# Tuning a minibinder against the ribonuclease VapC

The target is VapC from Myxococcota, or possibly one domain of it: MIWFLDASAITKRYVEEPGSPAVRRLFSPRVRRAASALSLVEVPAAVFRRARGGDLAEEAAERIADRVPVDLESGEVVEPRSAVLALAAELVARRPLRGYDAVQLASALRLARETRFALTFVCADRNLCRIARTEGIRALRV

The starting design is an 85-residue minibinder: HKFKEMNEEEKIAEVENLFDAIEFVIELAYNSDDPEDKAASIEDAEEFLDEAKSIDIKDEKIRKKFEKRAKKLGKIIKKLKKENQ

Computed backbone of the complex, before any changes:
Amino acid sequence: MIWFLDASAITKRYVEEPGSPAVRRLFSPRVRRAASALSLVEVPAAVFRRARGGDLAEEAAERIADRVPVDLESGEVVEPRSAVLALAAELVARRPLRGYDAVQLASALRLARETRFALTFVCADRNLCRIARTEGIRALRV
Amino acid sequence: HKFKEMNEEEKIAEVENLFDAIEFVIELAYNSDDPEDKAASIEDAEEFLDEAKSIDIKDEKIRKKFEKRAKKLGKIIKKLKKENQ
């Protein structure tokens, strides 16, 4: 099984929220992880938003941002190339998705079609998880 | 050939991953304060358990170990369902 983590799920590794212990288990060495390369931007953006909101110090946010590429590189990183972007464009045409959510879901769907392993999509957003299930992949909400 | 066919080693790893998935959603269910989300997590756990049981493992020692773990996880899921009613 491959665990594809949306940026909203990855963020819980670094910022304590409901579901953070479960997400941290998915970063153990035996877990086969995947993420979109878009998460290299989205996760730091979420962390810095939390710092501006007073949830953590700016210096802590900077340390987390430095760690994110290292942590994601230990798994598979799916680049949003033309096939992913084409599928994301189709998804936004037929589903109420933000552009970033569509790229995340398209990355997971493309990876699921290209691997012999079953894929589980993990996200914090109820709407994205429901849409992922409708598109034919297993989705878990953290 | 079919893309989803697995050899014995891959089947063993997939069952282990499904058990880890069951433990993951059990944790989500315990920590949820929304009955609808908790019910969804319990349903996912049941589906993962059924999926794990459907994978045929030829190695008798490993199969018996997995059957024992599946029974243990099944009891936990049943307890969660009762507590959520």

The site includes the target's Met1, Trp3, Leu26 and Leu140, along with arginines such as Arg25, Arg30, Arg126, Arg133, Arg138 and Arg141. The binder faces it with its first two helices and the loop between them.

Nothing here has been made or tested, so every structure and binding effect is a prediction. Each design is built from and compared with the best one so far, called the parent.

## 1. E23Q

Q: Is E23Q predicted to weaken the interaction?

A: No, it is essentially unaffected. Neither Glu nor Gln at this position in the binder's first helix holds a steady target contact, which may be why the charge matters little. The parent stays.

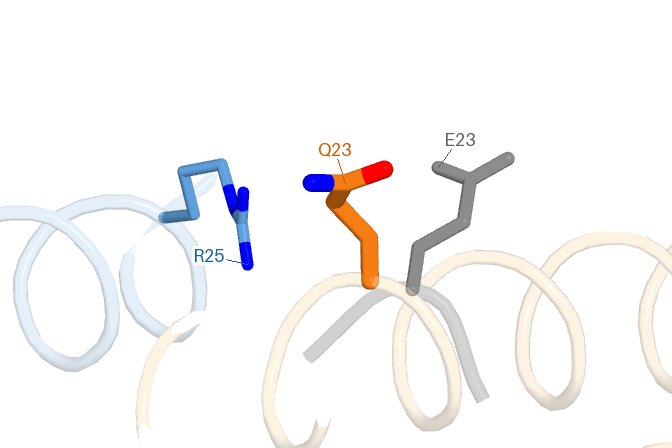
E23Q near the target's Arg25, with the old side chain in gray, the new one in orange and target residues in blue. The close-ups each come from a single predicted structure, whose polar contacts are dashed; the text counts only contacts that most of the models share.

## 2. L28V

Q: What is the predicted verdict on L28V: tighter, looser or the same?

A: Tighter. In the first helix, Leu28 rests on the target's Val142, whereas Val28 meets its Leu140. The binder's Asp34 gains a salt bridge to the target's Arg141, its Asp37 switches from Arg126 to Arg133, and its Asp44 leaves Arg133 and Leu140. The shorter side chain may let the helices settle more comfortably. This becomes the parent.

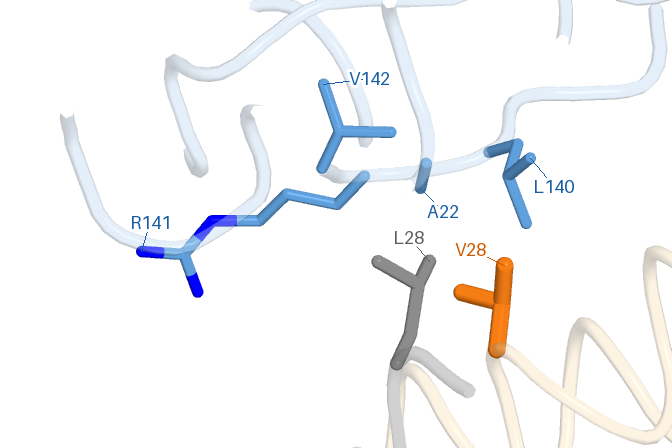
L28V with the target's Ala22, Leu140, Arg141 and Val142.

## 3. F24D

Q: For predicted binding, is F24D an upgrade or a downgrade?

A: A large downgrade. Phe24, in the first helix, covers the target's Trp3, Ala22, Leu26 and Leu140. Asp keeps Ala22 and pairs with the target's Arg25, but the binder shifts and its Val28 comes off Leu140. A salt bridge seems a poor trade for nonpolar cover here. The substitution is dropped.

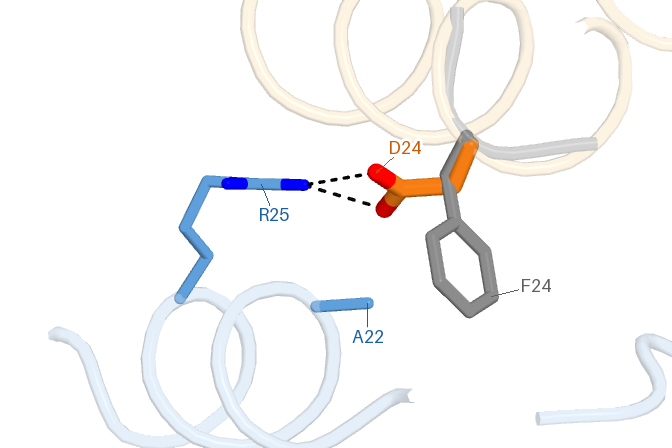
F24D with the target's Ala22 and Arg25, the old binder overlaid on the new pose.

## 4. E36W

Q: Does E36W weaken the modelled interaction?

A: Yes. Glu36, in the second helix, forms a salt bridge with the target's Arg126, while Trp finds no lasting partner. The binder's Asp34 also lets go of the target's Arg141. A new pairing of binder Glu16 with target Arg30 apparently cannot compensate, and the parent stays.

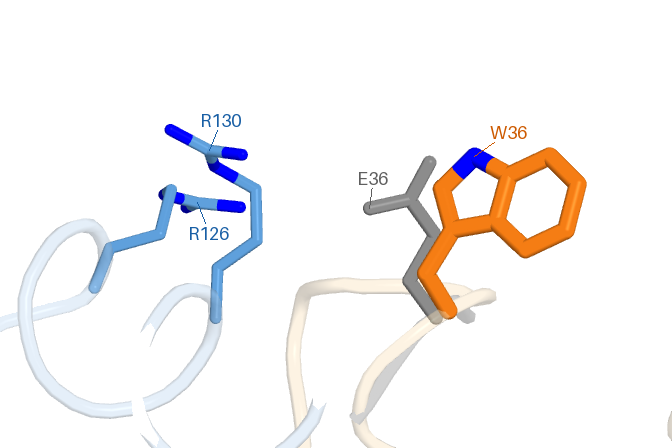
E36W with the target's Arg126 and Arg130.

## 5. F3Y and E5D

Q: With F3Y and E5D together, is predicted binding tighter, looser or the same?

A: Tighter. Both sit in the binder's opening loop. Position 3 has no steady target contact before or after, and position 5 still only grazes the target's Arg116. Binder Glu14 gains a salt bridge to target Arg32, but the cause of the improvement is unclear, and neither substitution can be credited alone. Both are carried forward.

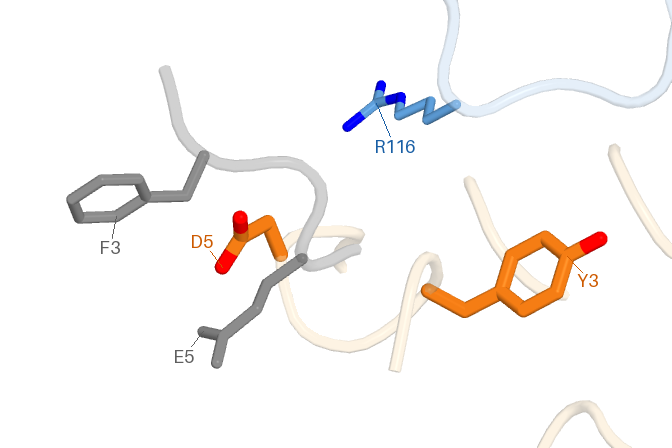
F3Y and E5D with the target's Arg116.

## 6. E14Y

Q: Is E14Y an upgrade or a downgrade for computed binding?

A: Neither; a sideways move. Glu14, in the first helix, hydrogen-bonds to the backbone of the target's Met1, pairs with its Arg32 and leans on its Phe117. Tyr keeps only the Phe117 contact, so the polar links look dispensable. Glu14 stays.

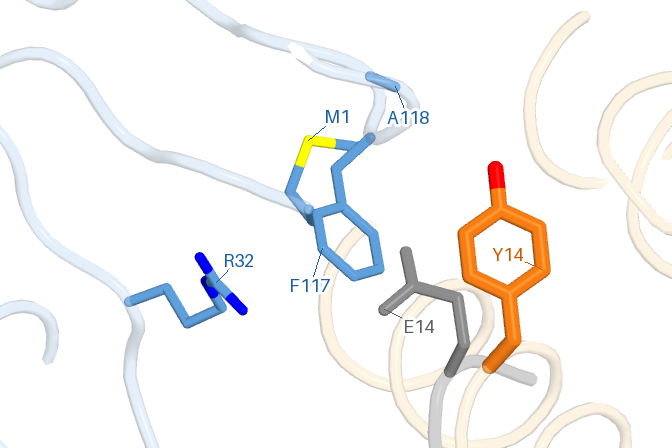
E14Y with the target's Met1, Arg32, Phe117 and Ala118.

## 7. D34K

Q: Is D34K expected to weaken the interaction?

A: Yes, severely. From the loop between the helices, Asp34 bridges the target's Arg126 and Arg141. Lys instead puts a positive charge beside Arg126, and repulsion probably adds to the cost of the lost bridges. The binder's Asp37 also loses its pairing with the target's Arg133. The parent stays.

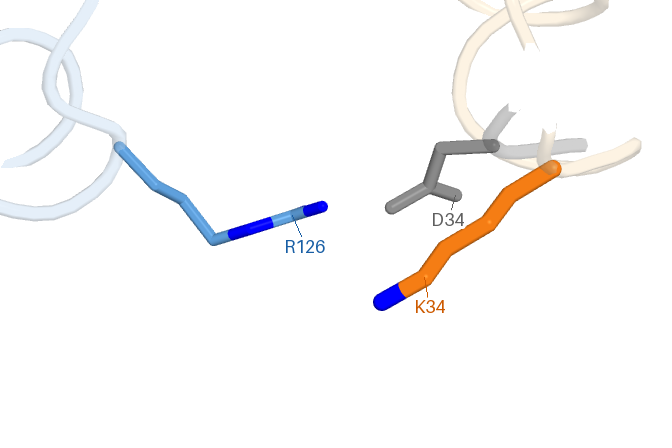
D34K with the target's Arg126, the old binder overlaid on the new pose.

## 8. D44S

Q: What is the predicted verdict on D44S: tighter, looser or the same?

A: About the same. Asp44, in the second helix, lies against the target's Arg138 and forms a salt bridge with it. Ser keeps the contact without the charge, suggesting that this bridge adds little. The parent is unchanged.

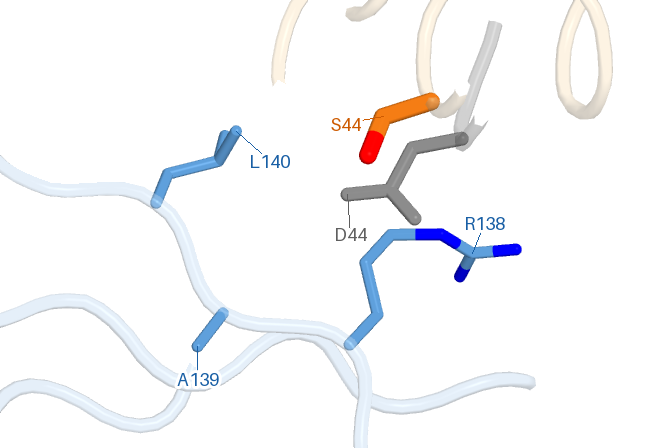
D44S with the target's Arg138, Ala139 and Leu140.

## 9. D37T

Q: For modelled binding, is D37T an upgrade or a downgrade?

A: A steep downgrade. Asp37, in the second helix, pairs with the target's Arg133 and Arg141, whereas neutral Thr just brushes Arg141. The binder moves, pulling its Val28 off the target's Leu140 and its Glu14 off Met1 and Arg32. This acid appears to anchor the whole pose, and it stays.

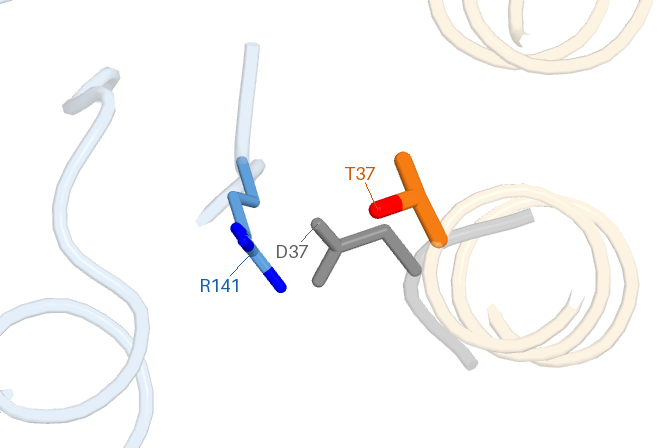
D37T with the target's Arg141, the old binder overlaid on the new pose.

## 10. A21W

Q: Does A21W weaken the predicted interaction?

A: No, it hardly changes. Ala21, in the first helix, touches the target's Met1 and Trp3. The much larger Trp keeps only Trp3, and the binder's Glu14 loses its polar links to Met1 and Arg32. The bulk seems tolerated but unrewarded, so Ala21 remains.

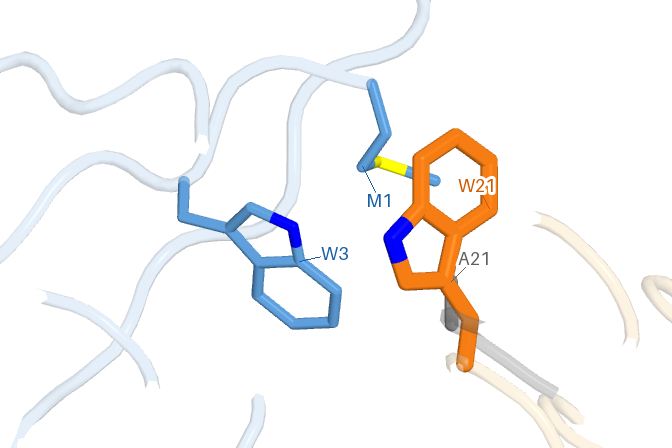
A21W with the target's Met1 and Trp3.

## 11. A29V

Q: With A29V, is computed binding tighter, looser or the same?

A: Tighter. Neither Ala nor Val at this first-helix position has a steady hold on the target, so the contacts do not explain the gain. Better packing within the binder is one possibility. This design becomes the parent.

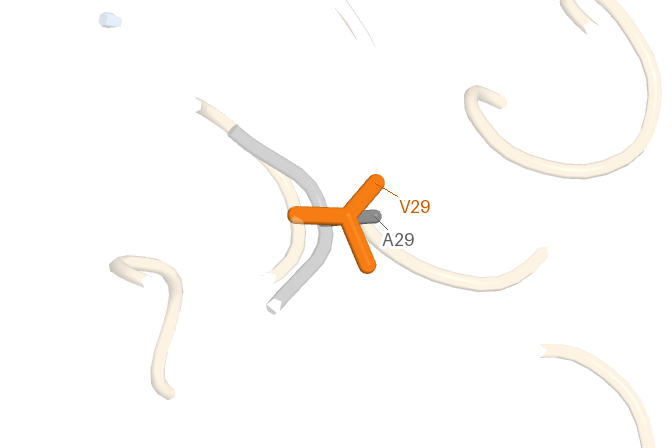
A29V, with no target residue close enough to be drawn.

## 12. D5E and D20Y

Q: Is the D5E and D20Y pair a predicted upgrade or downgrade?

A: A large downgrade. In the first helix, Asp20 pairs with the target's Arg30. Tyr instead lies against its Arg25 and Val31 and hydrogen-bonds to the Arg25 backbone. Binder position 5 loses its faint touch on the target's Arg116, and binder Glu14 leaves target Phe117. The blame cannot be divided between the substitutions, and both are dropped.

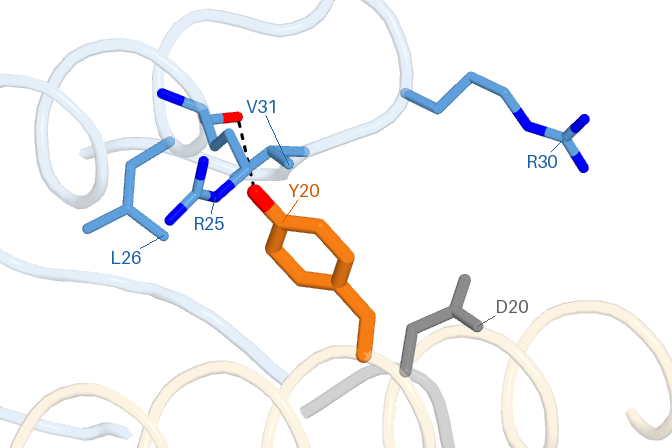
D20Y with the target's Arg25, Leu26, Arg30 and Val31.

## 13. D34W and D44F

Q: Are D34W and D44F expected to weaken the interaction?

A: Yes, greatly. Trp34 rests on the target's Arg141, without Asp34's salt bridges to it and Arg126. Phe44 touches the target's Arg138 and Ala139 but gives up the Arg138 bridge. Designs 7 and 8 make position 34 the likelier culprit, although bulk at 44 could also hurt. Neither is kept.

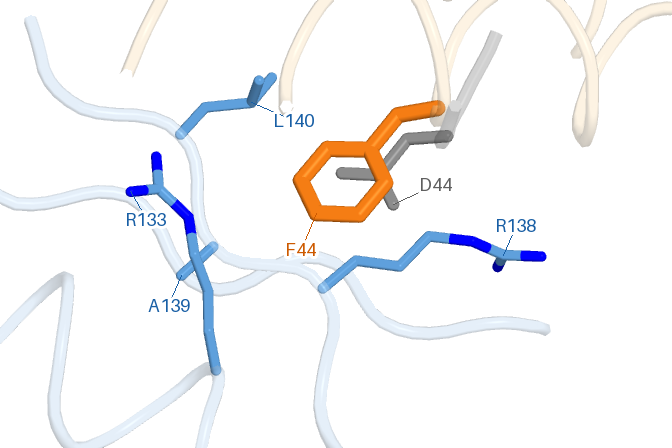
D44F with the target's Arg133, Arg138, Ala139 and Leu140.

## 14. K2R

Q: What is the modelled verdict on K2R: tighter, looser or the same?

A: Much the same. In the opening loop, Lys2 scarcely reaches the target's Arg116. Arg lies against Arg116 and Phe117 and hydrogen-bonds to the Phe117 backbone. Meanwhile binder Asp20 loses target Arg30, so the changes may cancel. The parent stays.

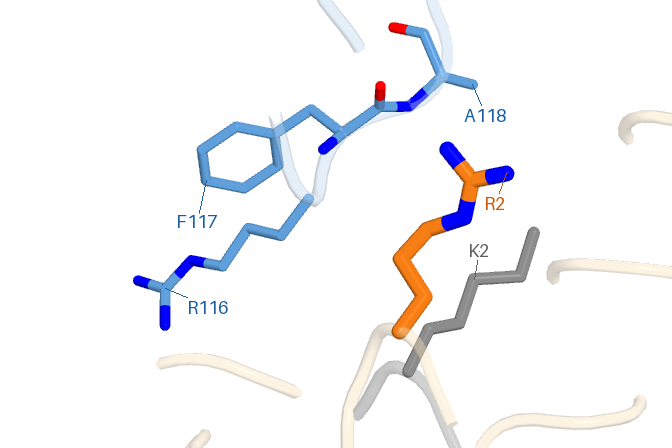
K2R with the target's Arg116, Phe117 and Ala118.

## 15. E14Y

Q: In the parent that now carries Val29, is E14Y a predicted upgrade or downgrade?

A: Neither. This time Tyr keeps none of Glu14's contacts with the target's Met1, Arg32 and Phe117, and the binder's Met6 also leaves Phe117. Binder Asn17 takes over the hydrogen bond to the Met1 backbone, perhaps softening the loss. Glu14 again stays.

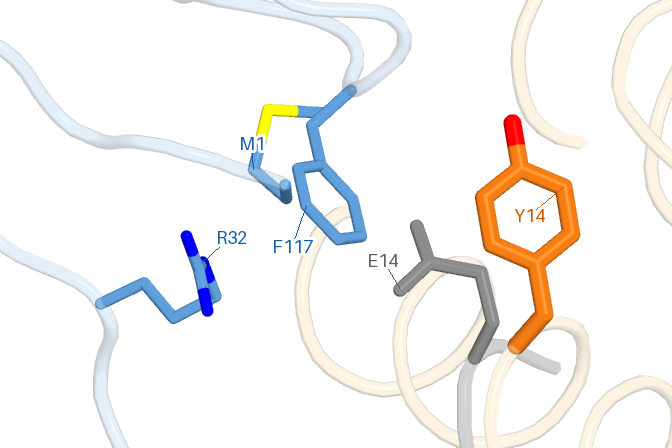
E14Y with the target's Met1, Arg32 and Phe117.

## 16. D20W and A40Q

Q: Do D20W and A40Q weaken the computed interaction?

A: No, it is essentially unaffected. Trp20 trades the salt bridge with the target's Arg30 for packing across its Trp3, Arg25, Leu26, Arg30 and Val31. In the second helix, Gln40 touches the target's Arg133 as Ala did, while binder Asp37 loses its bridge there. Gains may offset losses, but losing Asp20's charge is evidently not always costly. The parent stays.

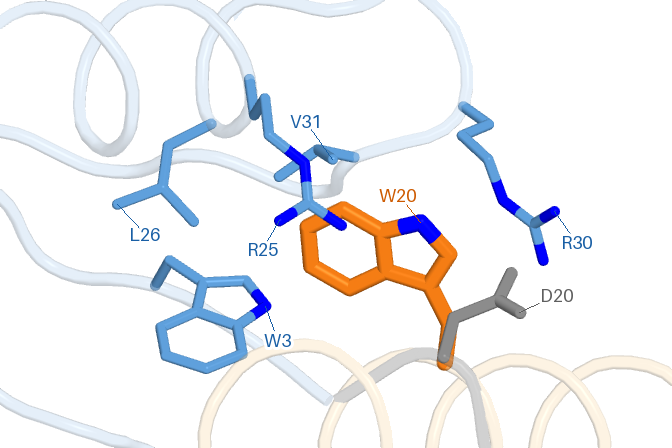
D20W with the target's Trp3, Arg25, Leu26, Arg30 and Val31.

## 17. N17D

Q: With N17D, is predicted binding tighter, looser or the same?

A: About the same. Asn17, in the first helix, only skims the target's Arg32. Asp hydrogen-bonds to the backbone of the target's Met1, while the binder's Glu14 loses that bond and its Arg32 bridge. One acid seems to stand in for another, and the parent is unchanged.

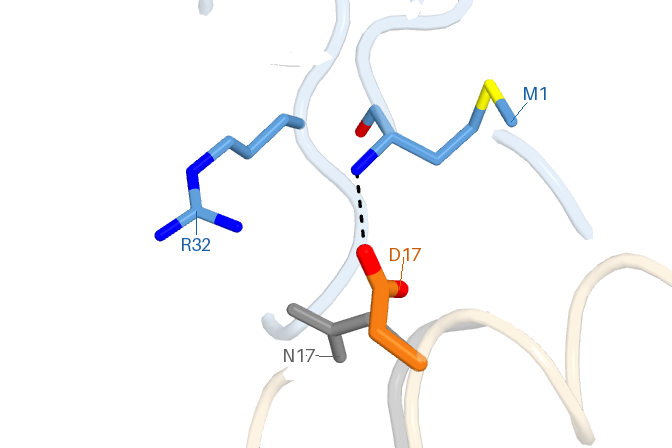
N17D with the target's Met1 and Arg32.

## 18. F24V

Q: For predicted binding, is F24V an upgrade or a downgrade?

A: An upgrade. Phe24 spans the target's Trp3, Ala22, Arg25, Leu26 and Leu140, while Val keeps just Trp3, Arg25 and Leu26. Taken with F24D, this suggests that the patch needs a nonpolar partner and fits a compact one better than a ring. This becomes the parent.

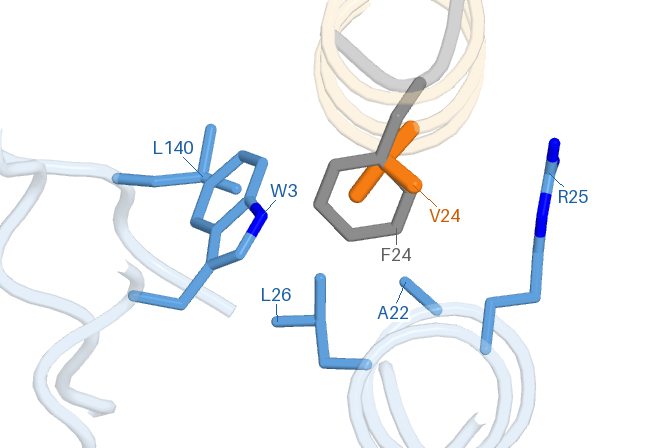
F24V with the target's Trp3, Ala22, Arg25, Leu26 and Leu140.

## 19. V24L

Q: Is V24L predicted to weaken the interaction?

A: No, it stays about level. Leu keeps Val's contacts with the target's Trp3, Arg25 and Leu26 and adds Ala22. Either aliphatic side chain appears to suit the patch, and Val24 remains.

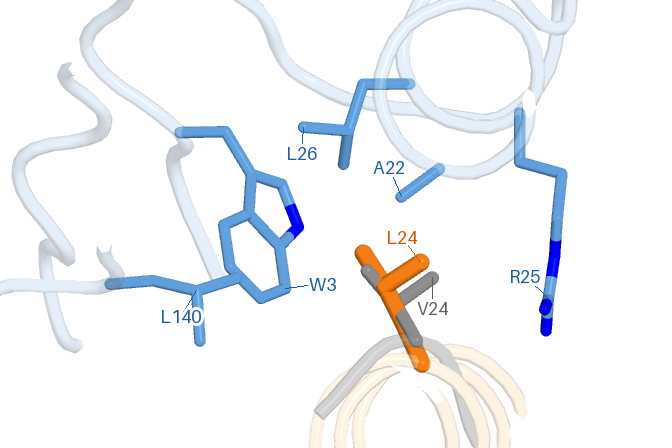
V24L with the target's Trp3, Ala22, Arg25, Leu26 and Leu140.

## The final design

Design 18 is the best overall, carrying F3Y, E5D, F24V, L28V and A29V. Its predicted binding is far better than the starting design's, and its interface is modelled with confidence.

Its sequence is: HKYKDMNEEEKIAEVENLFDAIEVVIEVVYNSDDPEDKAASIEDAEEFLDEAKSIDIKDEKIRKKFEKRAKKLGKIIKKLKKENQ

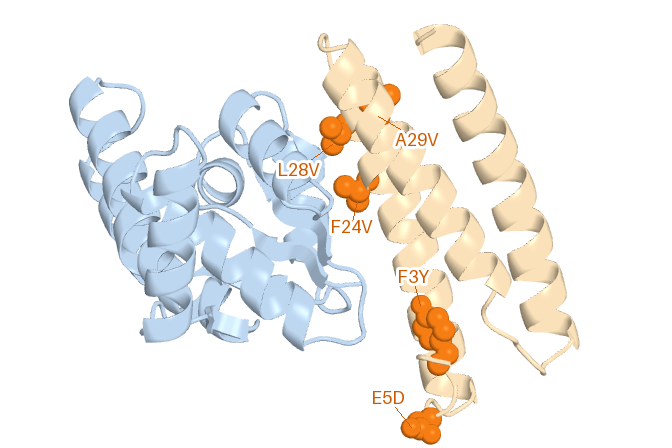
The final complex, with the target in pale blue, the binder in pale orange and side chains that differ from the start as orange spheres.

## What this target wants

The predictions favor an acidic cluster where the binder's loop enters its second helix. Asp34, Glu36 and Asp37 meet the target's Arg126, Arg133 and Arg141, and every design that replaces one of them fares worse.

They also favor modest nonpolar side chains on the first helix: Val or Leu at 24 against the target's Trp3 and Leu26, and Val at 28 against its Leu140. Val29 and the pair of Tyr3 and Asp5 are worth keeping, though direct contacts do not explain their benefit.

Binder positions 2, 14, 17, 21 and 23 look forgiving, and 44 accepts Ser. The main things to avoid, by these predictions, are Asp at 24, a positive charge at 34, and trading the clustered acids for neutral or aromatic side chains. Extra contact alone is no reliable guide, since the fit of the nonpolar residues and the placement of the charges appear to matter more.